# Mutating a nanobody against a Pseudomonas DUF3757 protein

The target is a DUF3757 domain-containing protein from Pseudomonas.

Target sequence: MNTYNTLCLMTLFLLANTAYATTCPEVSKIEQTPMVGGGFSYTAAGPDGNEWVGGDKWTEKNDLSSYVFTSVRLQKASFDPVTKKSKDSAVICRYEGTGENSRDGEANTVMVLKTGKALLPVEGNWTVDCQAKEPSGCTFN

Starting nanobody, numbered sequentially along the chain: EVQLVESGGGVVQPGGSLRLSCVASRILVDIFEMAWYRQTPGNQRDWLATISDKGIINYADSVKGRFTVSRDNAKNTVYLQMNSLRPEDTALYYCRDDYLDYWGQGTLVTVSS

Here is the predicted structure of the unmutated complex.
């Protein structure tokens, strides 16, 4: 009895370690919240208690369900010598939709994760960014 | 794509004032650091002011005391209030998301001497 529970915990730890390889949020996991004055903010659970964030003042309620993931970019942390500020690394996920904001190349939204560390490509067709039909096609850690 | 659209530029006499607006689409202006830059012909873009996601504001020395940045989250808009304008403030003014490196197309300010 207890041996099976210990083995299950060890297995769950191994699966949790592989879950540290991160993907962009699935659209079905993105929550939208109406904003005062119109539009929606977007959130999704991210790694280490961080959140994916997005939104637009001009979106409508049904725009979210029309989005599909298209690509992700890993932005490295940098120092800006003009503003004298460091900026953290970020992951920028792009989604294209068919709703009211659907236009050639402009029917889109982004979900952004600010990270305290650089994230690196793992799986996928990584060049400047990674393009895939679904978030699982582009992984990073 | 993220879009930033500047407006409010125009011609003004020295000592005059203008307020520039930057309306963002596809992002919220209070998620990341937003900034104002300007550019004269033949020169690089000069940083003017920054407002962080937490509302912390910094200014370049050349505009401190004359220019004021503000933000209206309900309108998804960042403002640059420019007072005591001088002929050397004549430039193309840009809004930028300094975190994600998105630029607006700019609005022209001319201060006639």
């Amino acid at each position: 009895m207890n041996t099976y529970n210990t083995l299950c915990l060890m297995t769950l730890f191994l699966l949790a370690n592989t879950a540290y390889a991160t993907t962009c949020p699935e659209v079905s996991k993105i929550e939208q919240t109406p904003m005062v004055g119109g539009g929606f903010s977007y959130t999704a659970a991210g790694p280490d208690g961080n959140e994916w964030v997005g939104g637009d003042k001009w979106t409508e309620k049904n725009d979210l369900s029309s989005y599909v993931f298209t690509s992700v970019r890993l932005q490295k942390a940098s120092f800006d010598p003009v503003t004298k500020k460091s900026k953290d690394s970020a992951v920028i996920c792009r989604y294209e939709g068919t709703g009211e904001n659907s236009r050639d190349g402009e029917a889109n939204t982004v979900m952004v994760l600010k990270t305290g560390k650089a994230l690196l490509p793992v799986e996928g067709n990584w060049t400047v960014d990674c393009q895939a039909k679904e978030p699982s096609g582009c992984t990073f850690n | 794509e993220v879009q930033l659209v500047e407006s409010g530029g125009g011609v003004v006499q020295p000592g005059g004032s203008l307020r520039l607006s930057c309306v963002a689409s596809r992002i919220l202006v209070d998620i990341f650091e937003m900034a104002w830059y300007r550019q004269t012909p033949g020169n690089q873009r000069d940083w003017l002011a920054t407002i962080s996601d937490k509302g912390i504001i910094n200014y370049a020395d050349s505009v401190k005391g004359r220019f004021t940045v503000s933000r209206d989250n309900a309108k998804n808009t960042v403002y640059l209030q420019m007072n005591s304008l001088r002929p050397e403030d004549t430039a193309l003014y840009y809004c930028r998301d300094d975190y994600l490196d998105y630029w607006g197309q700019g609005t022209l300010v001319t201060v006639s001497s």

Every structure and binding outcome here is computed by a model, and none is measured.

## Mutant 1

Once I27→N + F32→L + D101→I is made, the binder is predicted to grip the target far more loosely than the baseline, the best design so far.

In the starting binder's CDR1, I27 hydrogen-bonds backbone to backbone with target G55, and F32 rests against target V112 and K114. In CDR3, D101 forms a salt bridge with target K87, which isoleucine cannot do. The mutant has no reliable pose, so the harmful mutation is unclear.

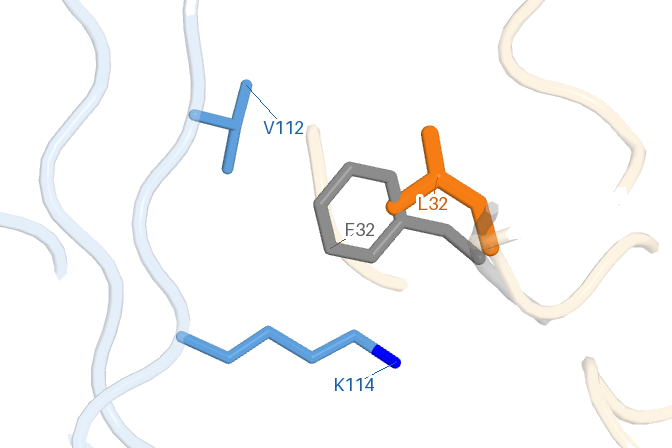
F32→L is overlaid on the earlier pose near target V112 and K114, with the old side chain gray, the new one orange and target residues blue. Each close-up shows one of several predicted models, with close polar atoms joined by dashes; only those that persist from model to model count as bonds in the text.

## Mutant 2

With S52→I + L100→R in place, the modelled binder falls far short of the baseline.

Binder S52, in CDR2, has no lasting contact. Binder L100, in CDR3, lies against target I92 and V112, and its backbone hydrogen-bonds to target R73. Arginine plausibly suits neither the hydrophobic patch nor its positive neighbor, though no trustworthy pose emerges to check this.

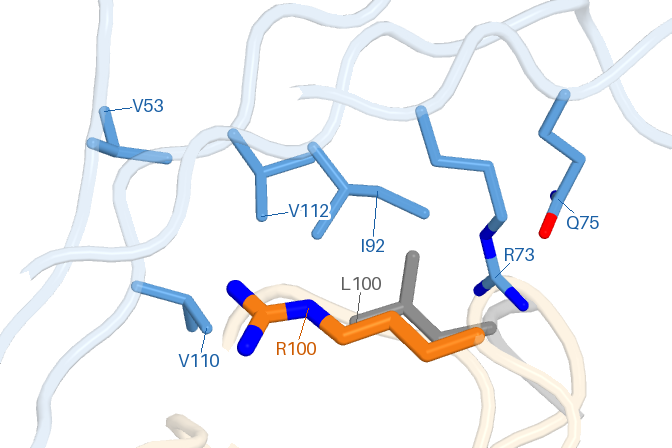
L100→R is overlaid on the earlier pose near target R73, I92 and V112.

## Mutant 3

For L28→N + I31→L + F32→Y, the computed change in binding is a clear decrease.

The pose shifts with these CDR1 mutations. Binder L28 covers target M35, S41, G55 and D56, whereas N28 touches only K57. Binder I31 contacts target V53 and G54 and makes a backbone hydrogen bond to K114; L31 slides to G54 and G55. Binder Y32 keeps target V112 and hydrogen-bonds to the V110 backbone, but leaves K114. Lost nonpolar packing may outweigh that new bond.

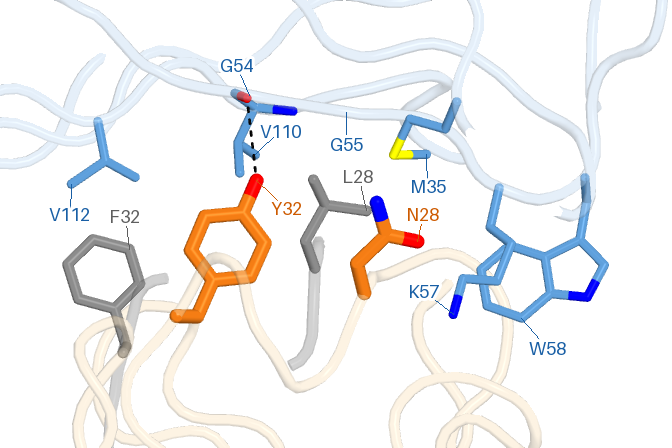
L28→N and F32→Y appear with target M35, K57, V110 and V112.

## Mutant 4

L28→T + Y102→K is a large predicted loss for binding.

Threonine offers less nonpolar surface to target M35 than leucine does. In CDR3, lysine replaces a tyrosine that hydrogen-bonds to target R94, perhaps introducing repulsion. Both explanations are tentative because the complex cannot be placed with confidence.

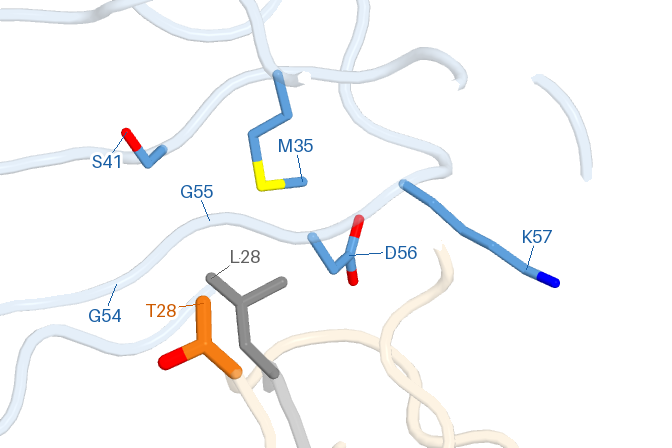
L28→T appears with target M35, S41, G55 and D56.

## Mutant 5

In the modelled complex, L28→Y + D98→T + Y99→N sharply reduces affinity.

In CDR3, binder D98 only grazes target K87. Binder Y99 lies against target K87, D88, A90 and K114, hydrogen-bonds to the D88 and S89 backbone, and uses its own backbone to bond to Q75. Asparagine may be too short for that role, but position 28 changes too, and the mutant finds no dependable pose.

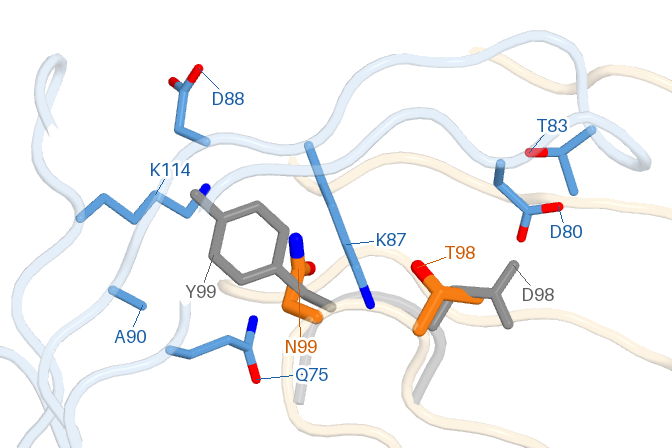
Y99→N and D98→T are overlaid on the earlier pose near target Q75, K87, D88 and K114.

## Mutant 6

Once L28→Y + T50→A is made, the binder is expected to hold the target much more weakly than the baseline does.

Tyrosine again replaces the leucine facing target M35, while binder T50, in CDR2, has no persistent target contact. The pose is too uncertain to explain the loss or assign it to either mutation.

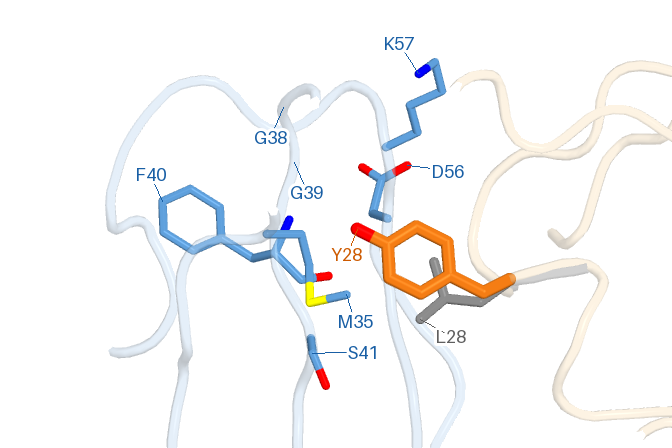
L28→Y appears with target M35, S41 and D56.

## Mutant 7

With R26→Q + S52→T + D98→N in place, the binder plainly underperforms the baseline in the prediction.

Binder R26, in CDR1, forms a salt bridge with target D56 and hydrogen-bonds to the E106 and N108 backbone. Q26 retains only the backbone hydrogen bond to D56. Binder T52 stays out of contact, N98 merely brushes target S86 and K87, and I31 loses its bond to target K114. The thinner CDR1 network may explain the decline, without showing that arginine is essential.

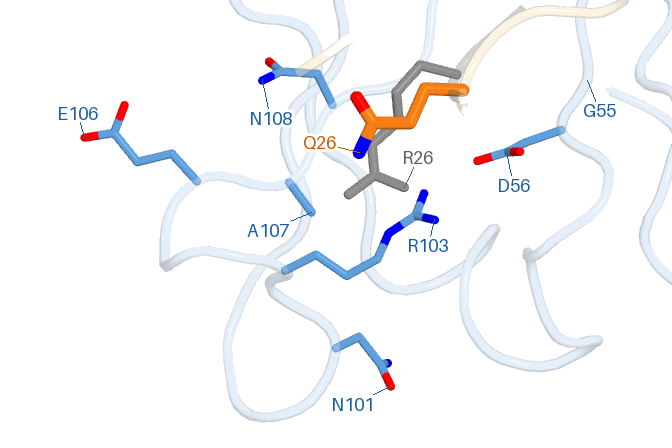
R26→Q appears with target D56, E106 and N108.

## Mutant 8

For L28→I + V29→L + D30→S, the computed change in binding is a large increase.

Binder I28 keeps target M35, S41 and G55, and trades D56 for V53 and G54. Its branched nonpolar side chain may fit this strand surface more closely. Its CDR1 neighbors 29 and 30 make no regular contacts before or after, but could shape the loop.

In the framework, binder E1 exchanges its hydrogen bond to target N108 for bonds to E106 and A107, and V2 settles against target V110. Binder R26 loses its salt bridge with target D56. All three mutations enter the baseline and share the credit.

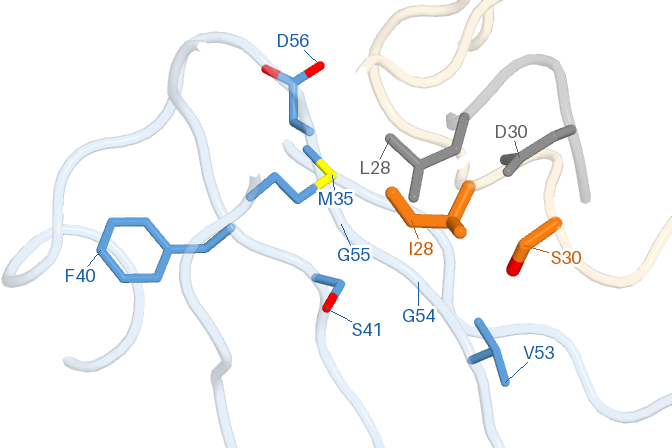
L28→I and D30→S appear with target M35, S41, V53, G54 and G55.

## Mutant 9

Y99→P + L100→T is a heavy loss for predicted binding.

Binder Y99 now touches target D88, S89 and K114 and bonds to Q75 and S89. P99 replaces all this with a backbone hydrogen bond to target R73. Binder T100 leaves target I92 and V112, its backbone bonding to K85 instead. These bonds seem poor compensation for the lost packing.

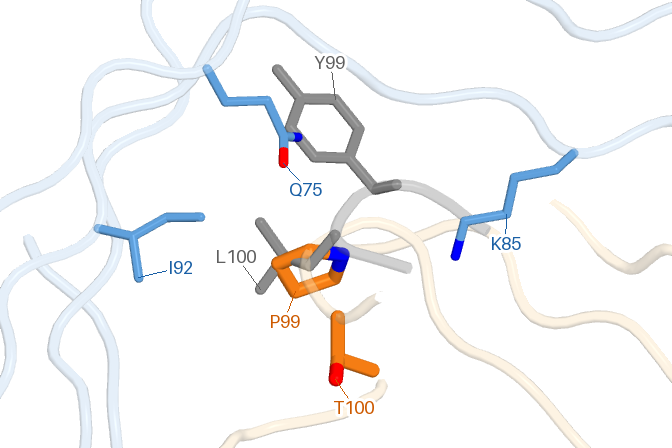
Y99→P and L100→T appear near target Q75, K85 and I92, with the old binder overlaid on the new pose.

## Mutant 10

For the binder in complex with the target, I27→Y + I28→Y gives a clear rise in predicted affinity.

Binder Y27 preserves the backbone pairing with target G55 but gives up contact with V110. Binder Y28 covers target M35, S41 and G54, leaving V53 and G55, while framework N76 gains contact with target M35.

A flat ring may suit the exposed surface over a glycine, though the contacts do not clearly explain the gain. Tyrosine at 28 also occurs in mutants 5 and 6, so its value apparently depends on the accompanying residues. Both tyrosines join the baseline.

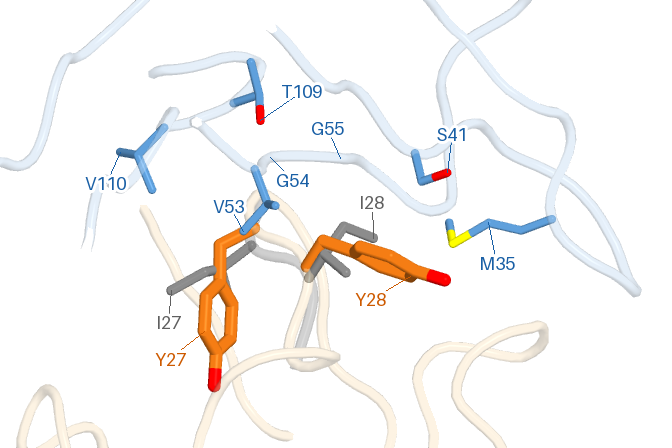
I28→Y and I27→Y appear with target M35, S41, G54, G55 and V110.

## Mutant 11

Once Y27→V + Y28→Q + Y99→L is made, the modelled grip is far looser than the baseline's.

Binder V27 keeps the pairing with target G55 and reaches V110. Binder Q28 moves from target M35 and S41 toward V53 and G55. Binder L99 retains target Q75 and D88 but loses S89 and K114, and L100 slips off target V112. Losing coverage in both loops probably contributes.

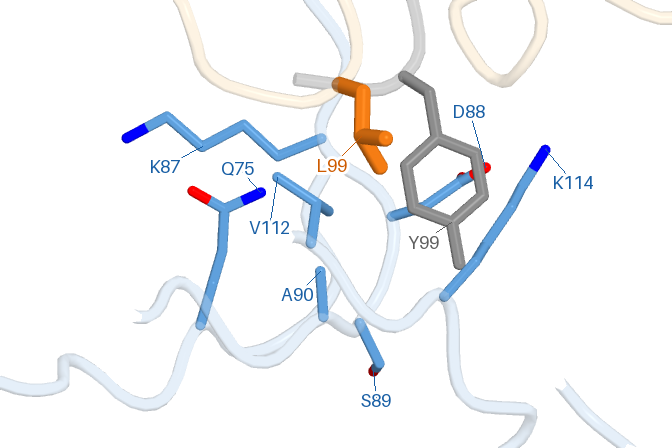
Y99→L appears with target Q75, D88, S89 and K114.

## Mutant 12

With R26→I + D98→N + Y99→Q in place, the binder is predicted to roughly match the baseline, which stays unchanged.

Binder I26 keeps target N108 and V110 and adds a backbone bond to T109. It loses arginine's bond to target D56 and salt bridge with E106, but also an unfavorable approach to R103. Binder N98 touches target T83, as D98 does. Binder Q99 hydrogen-bonds to target Q75 and the D88 backbone, suggesting that a long polar side chain can stand in for tyrosine here.

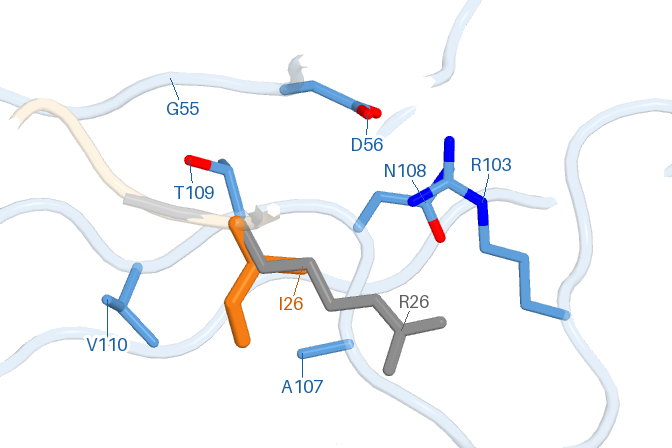
R26→I appears with target R103, N108, T109 and V110.

## Mutant 13

For Y99→I + L100→F, computed binding decreases steeply.

The pose shifts. Binder I99 abandons target D88 and S89 for R73 and I92, while F100 moves from target I92 and V112 to V110. Binder E1 loses its salt bridge with target R94. Hydrophobicity alone appears insufficient at these positions, where shape and hydrogen bonding may also matter.

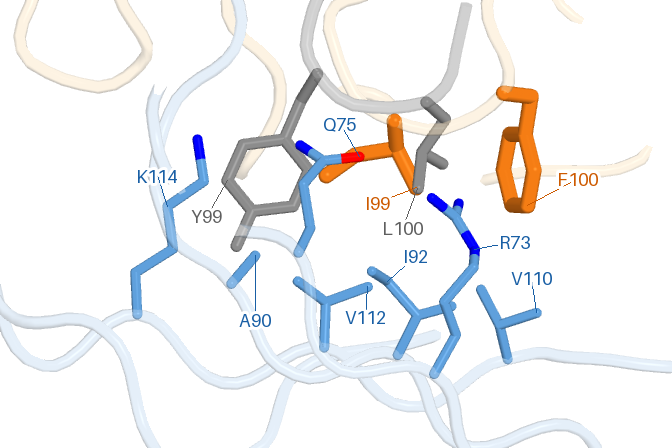
Y99→I and L100→F appear near target R73, I92, V110 and V112, with the old binder overlaid on the new pose.

## Mutant 14

Y99→F + L100→N + Y102→G is expected to be a major loss for binding.

In a shifted pose, binder F99 lies against target Q75, A90, I92 and V112, taking over leucine's patch but losing tyrosine's hydrogen bonds. Binder N100 only skims target K85 and K87, and G102 loses a faint contact with target R73 and I92. Binder R96 and D98 approach like charges at target K85 and D88, respectively, which may add to the cost.

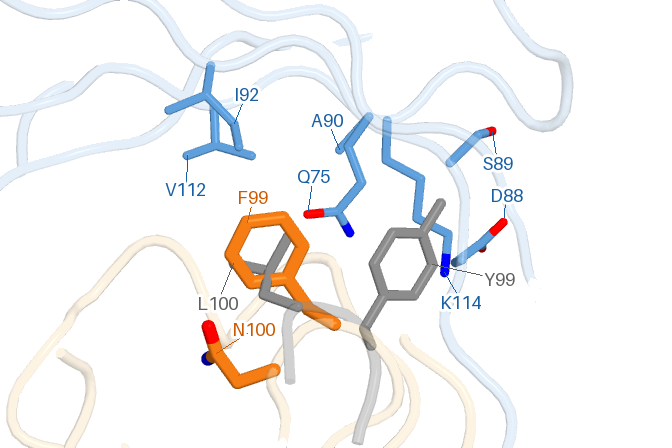
Y99→F and L100→N appear with target Q75, A90, I92 and V112.

## Mutant 15

In the modelled complex, Y27→F + D98→Q + Y99→N greatly reduces affinity.

The binder shifts, and F27 loses the pairing with target G55, scarcely reaching K57. Binder Q98 leaves target T83 to bond with Q75 and S86. Binder N99 hydrogen-bonds to target R73, Q75, D88 and K114 but loses tyrosine's packing. New polar contacts apparently cannot make up for the displaced loops.

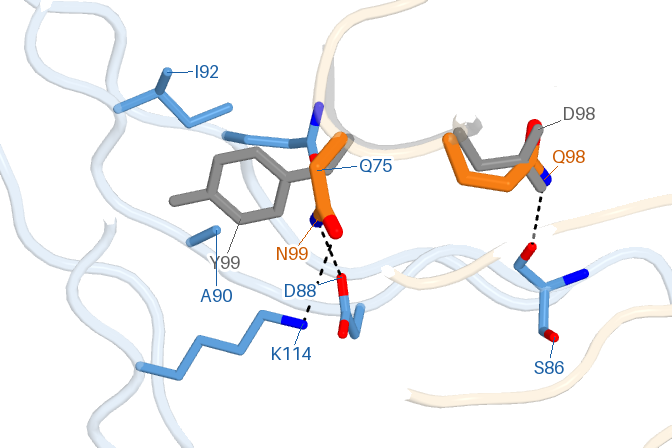
Y99→N and D98→Q appear near target Q75, S86, D88 and K114, with the old binder overlaid on the new pose.

## Mutant 16

Once F32→N + L100→R is made, the binder is predicted to grip much more loosely than the baseline.

Binder F32 covers target V53, V112 and K114, and L100 covers target I92 and V112. The mutant adopts a different pose, with R100 against target V110 and N32 hardly touching it. Making both side chains polar likely removes the hydrophobic hold around target V112.

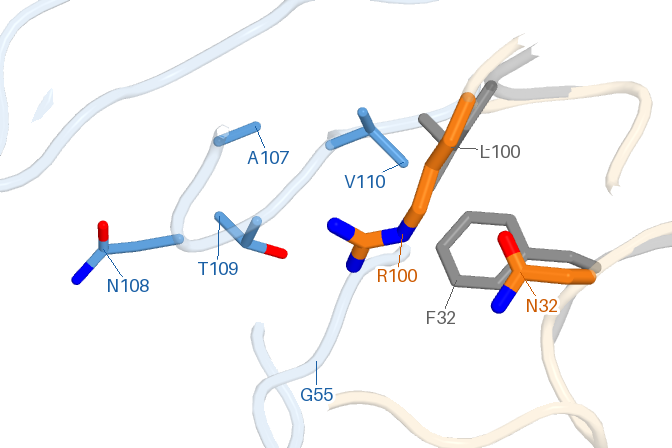
L100→R and F32→N appear near target V110, with the old binder overlaid on the new pose.

## The resulting design

Mutant 10 is the best overall, carrying I27→Y + L28→Y + V29→L + D30→S relative to the start. Its predicted binding is far better than the starting nanobody's, and its interface is modelled with confidence.

Final sequence: EVQLVESGGGVVQPGGSLRLSCVASRYYLSIFEMAWYRQTPGNQRDWLATISDKGIINYADSVKGRFTVSRDNAKNTVYLQMNSLRPEDTALYYCRDDYLDYWGQGTLVTVSS

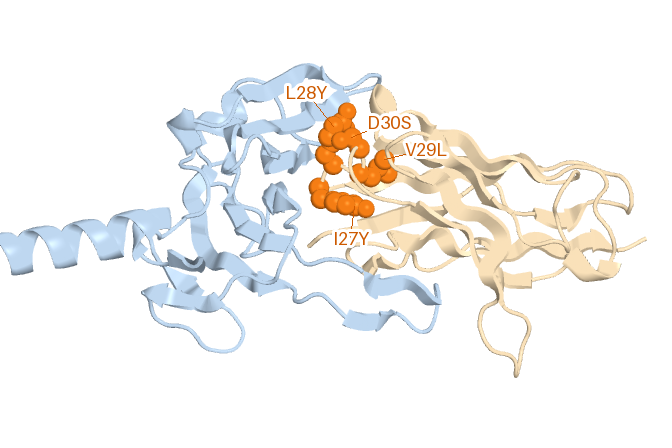
The final complex shows the target in pale blue and the binder in pale orange, with side chains that differ from the start as orange spheres.

## What this target wants from a binder

Every mutant combines mutations, so preferences at single positions are inferences. In CDR1, the predictions favor backbone pairing between binder 27 and target G55, and isoleucine or tyrosine at 28 against target M35 and S41. Tyrosine at 28 succeeds only alongside binder Y27, L29 and S30. Binder I31 and F32 supply nonpolar cover around target V53, V112 and K114.

In CDR3, the predictions favor leucine at 100 against target I92 and V112. Position 99 appears to need reach and hydrogen bonding toward the target's D88–S89 backbone, supplied by tyrosine or possibly glutamine.

The final model also pairs binder E1, E33, D53 and D101 with target R94, K85, K114 and K87, respectively, favoring acidic partners for this basic surface. Binder R26 seems replaceable in some settings.

The predictions argue against polar replacements at binder 28, 32 and 100, short or purely nonpolar side chains at 99, and added positive charge near target R73 and R94.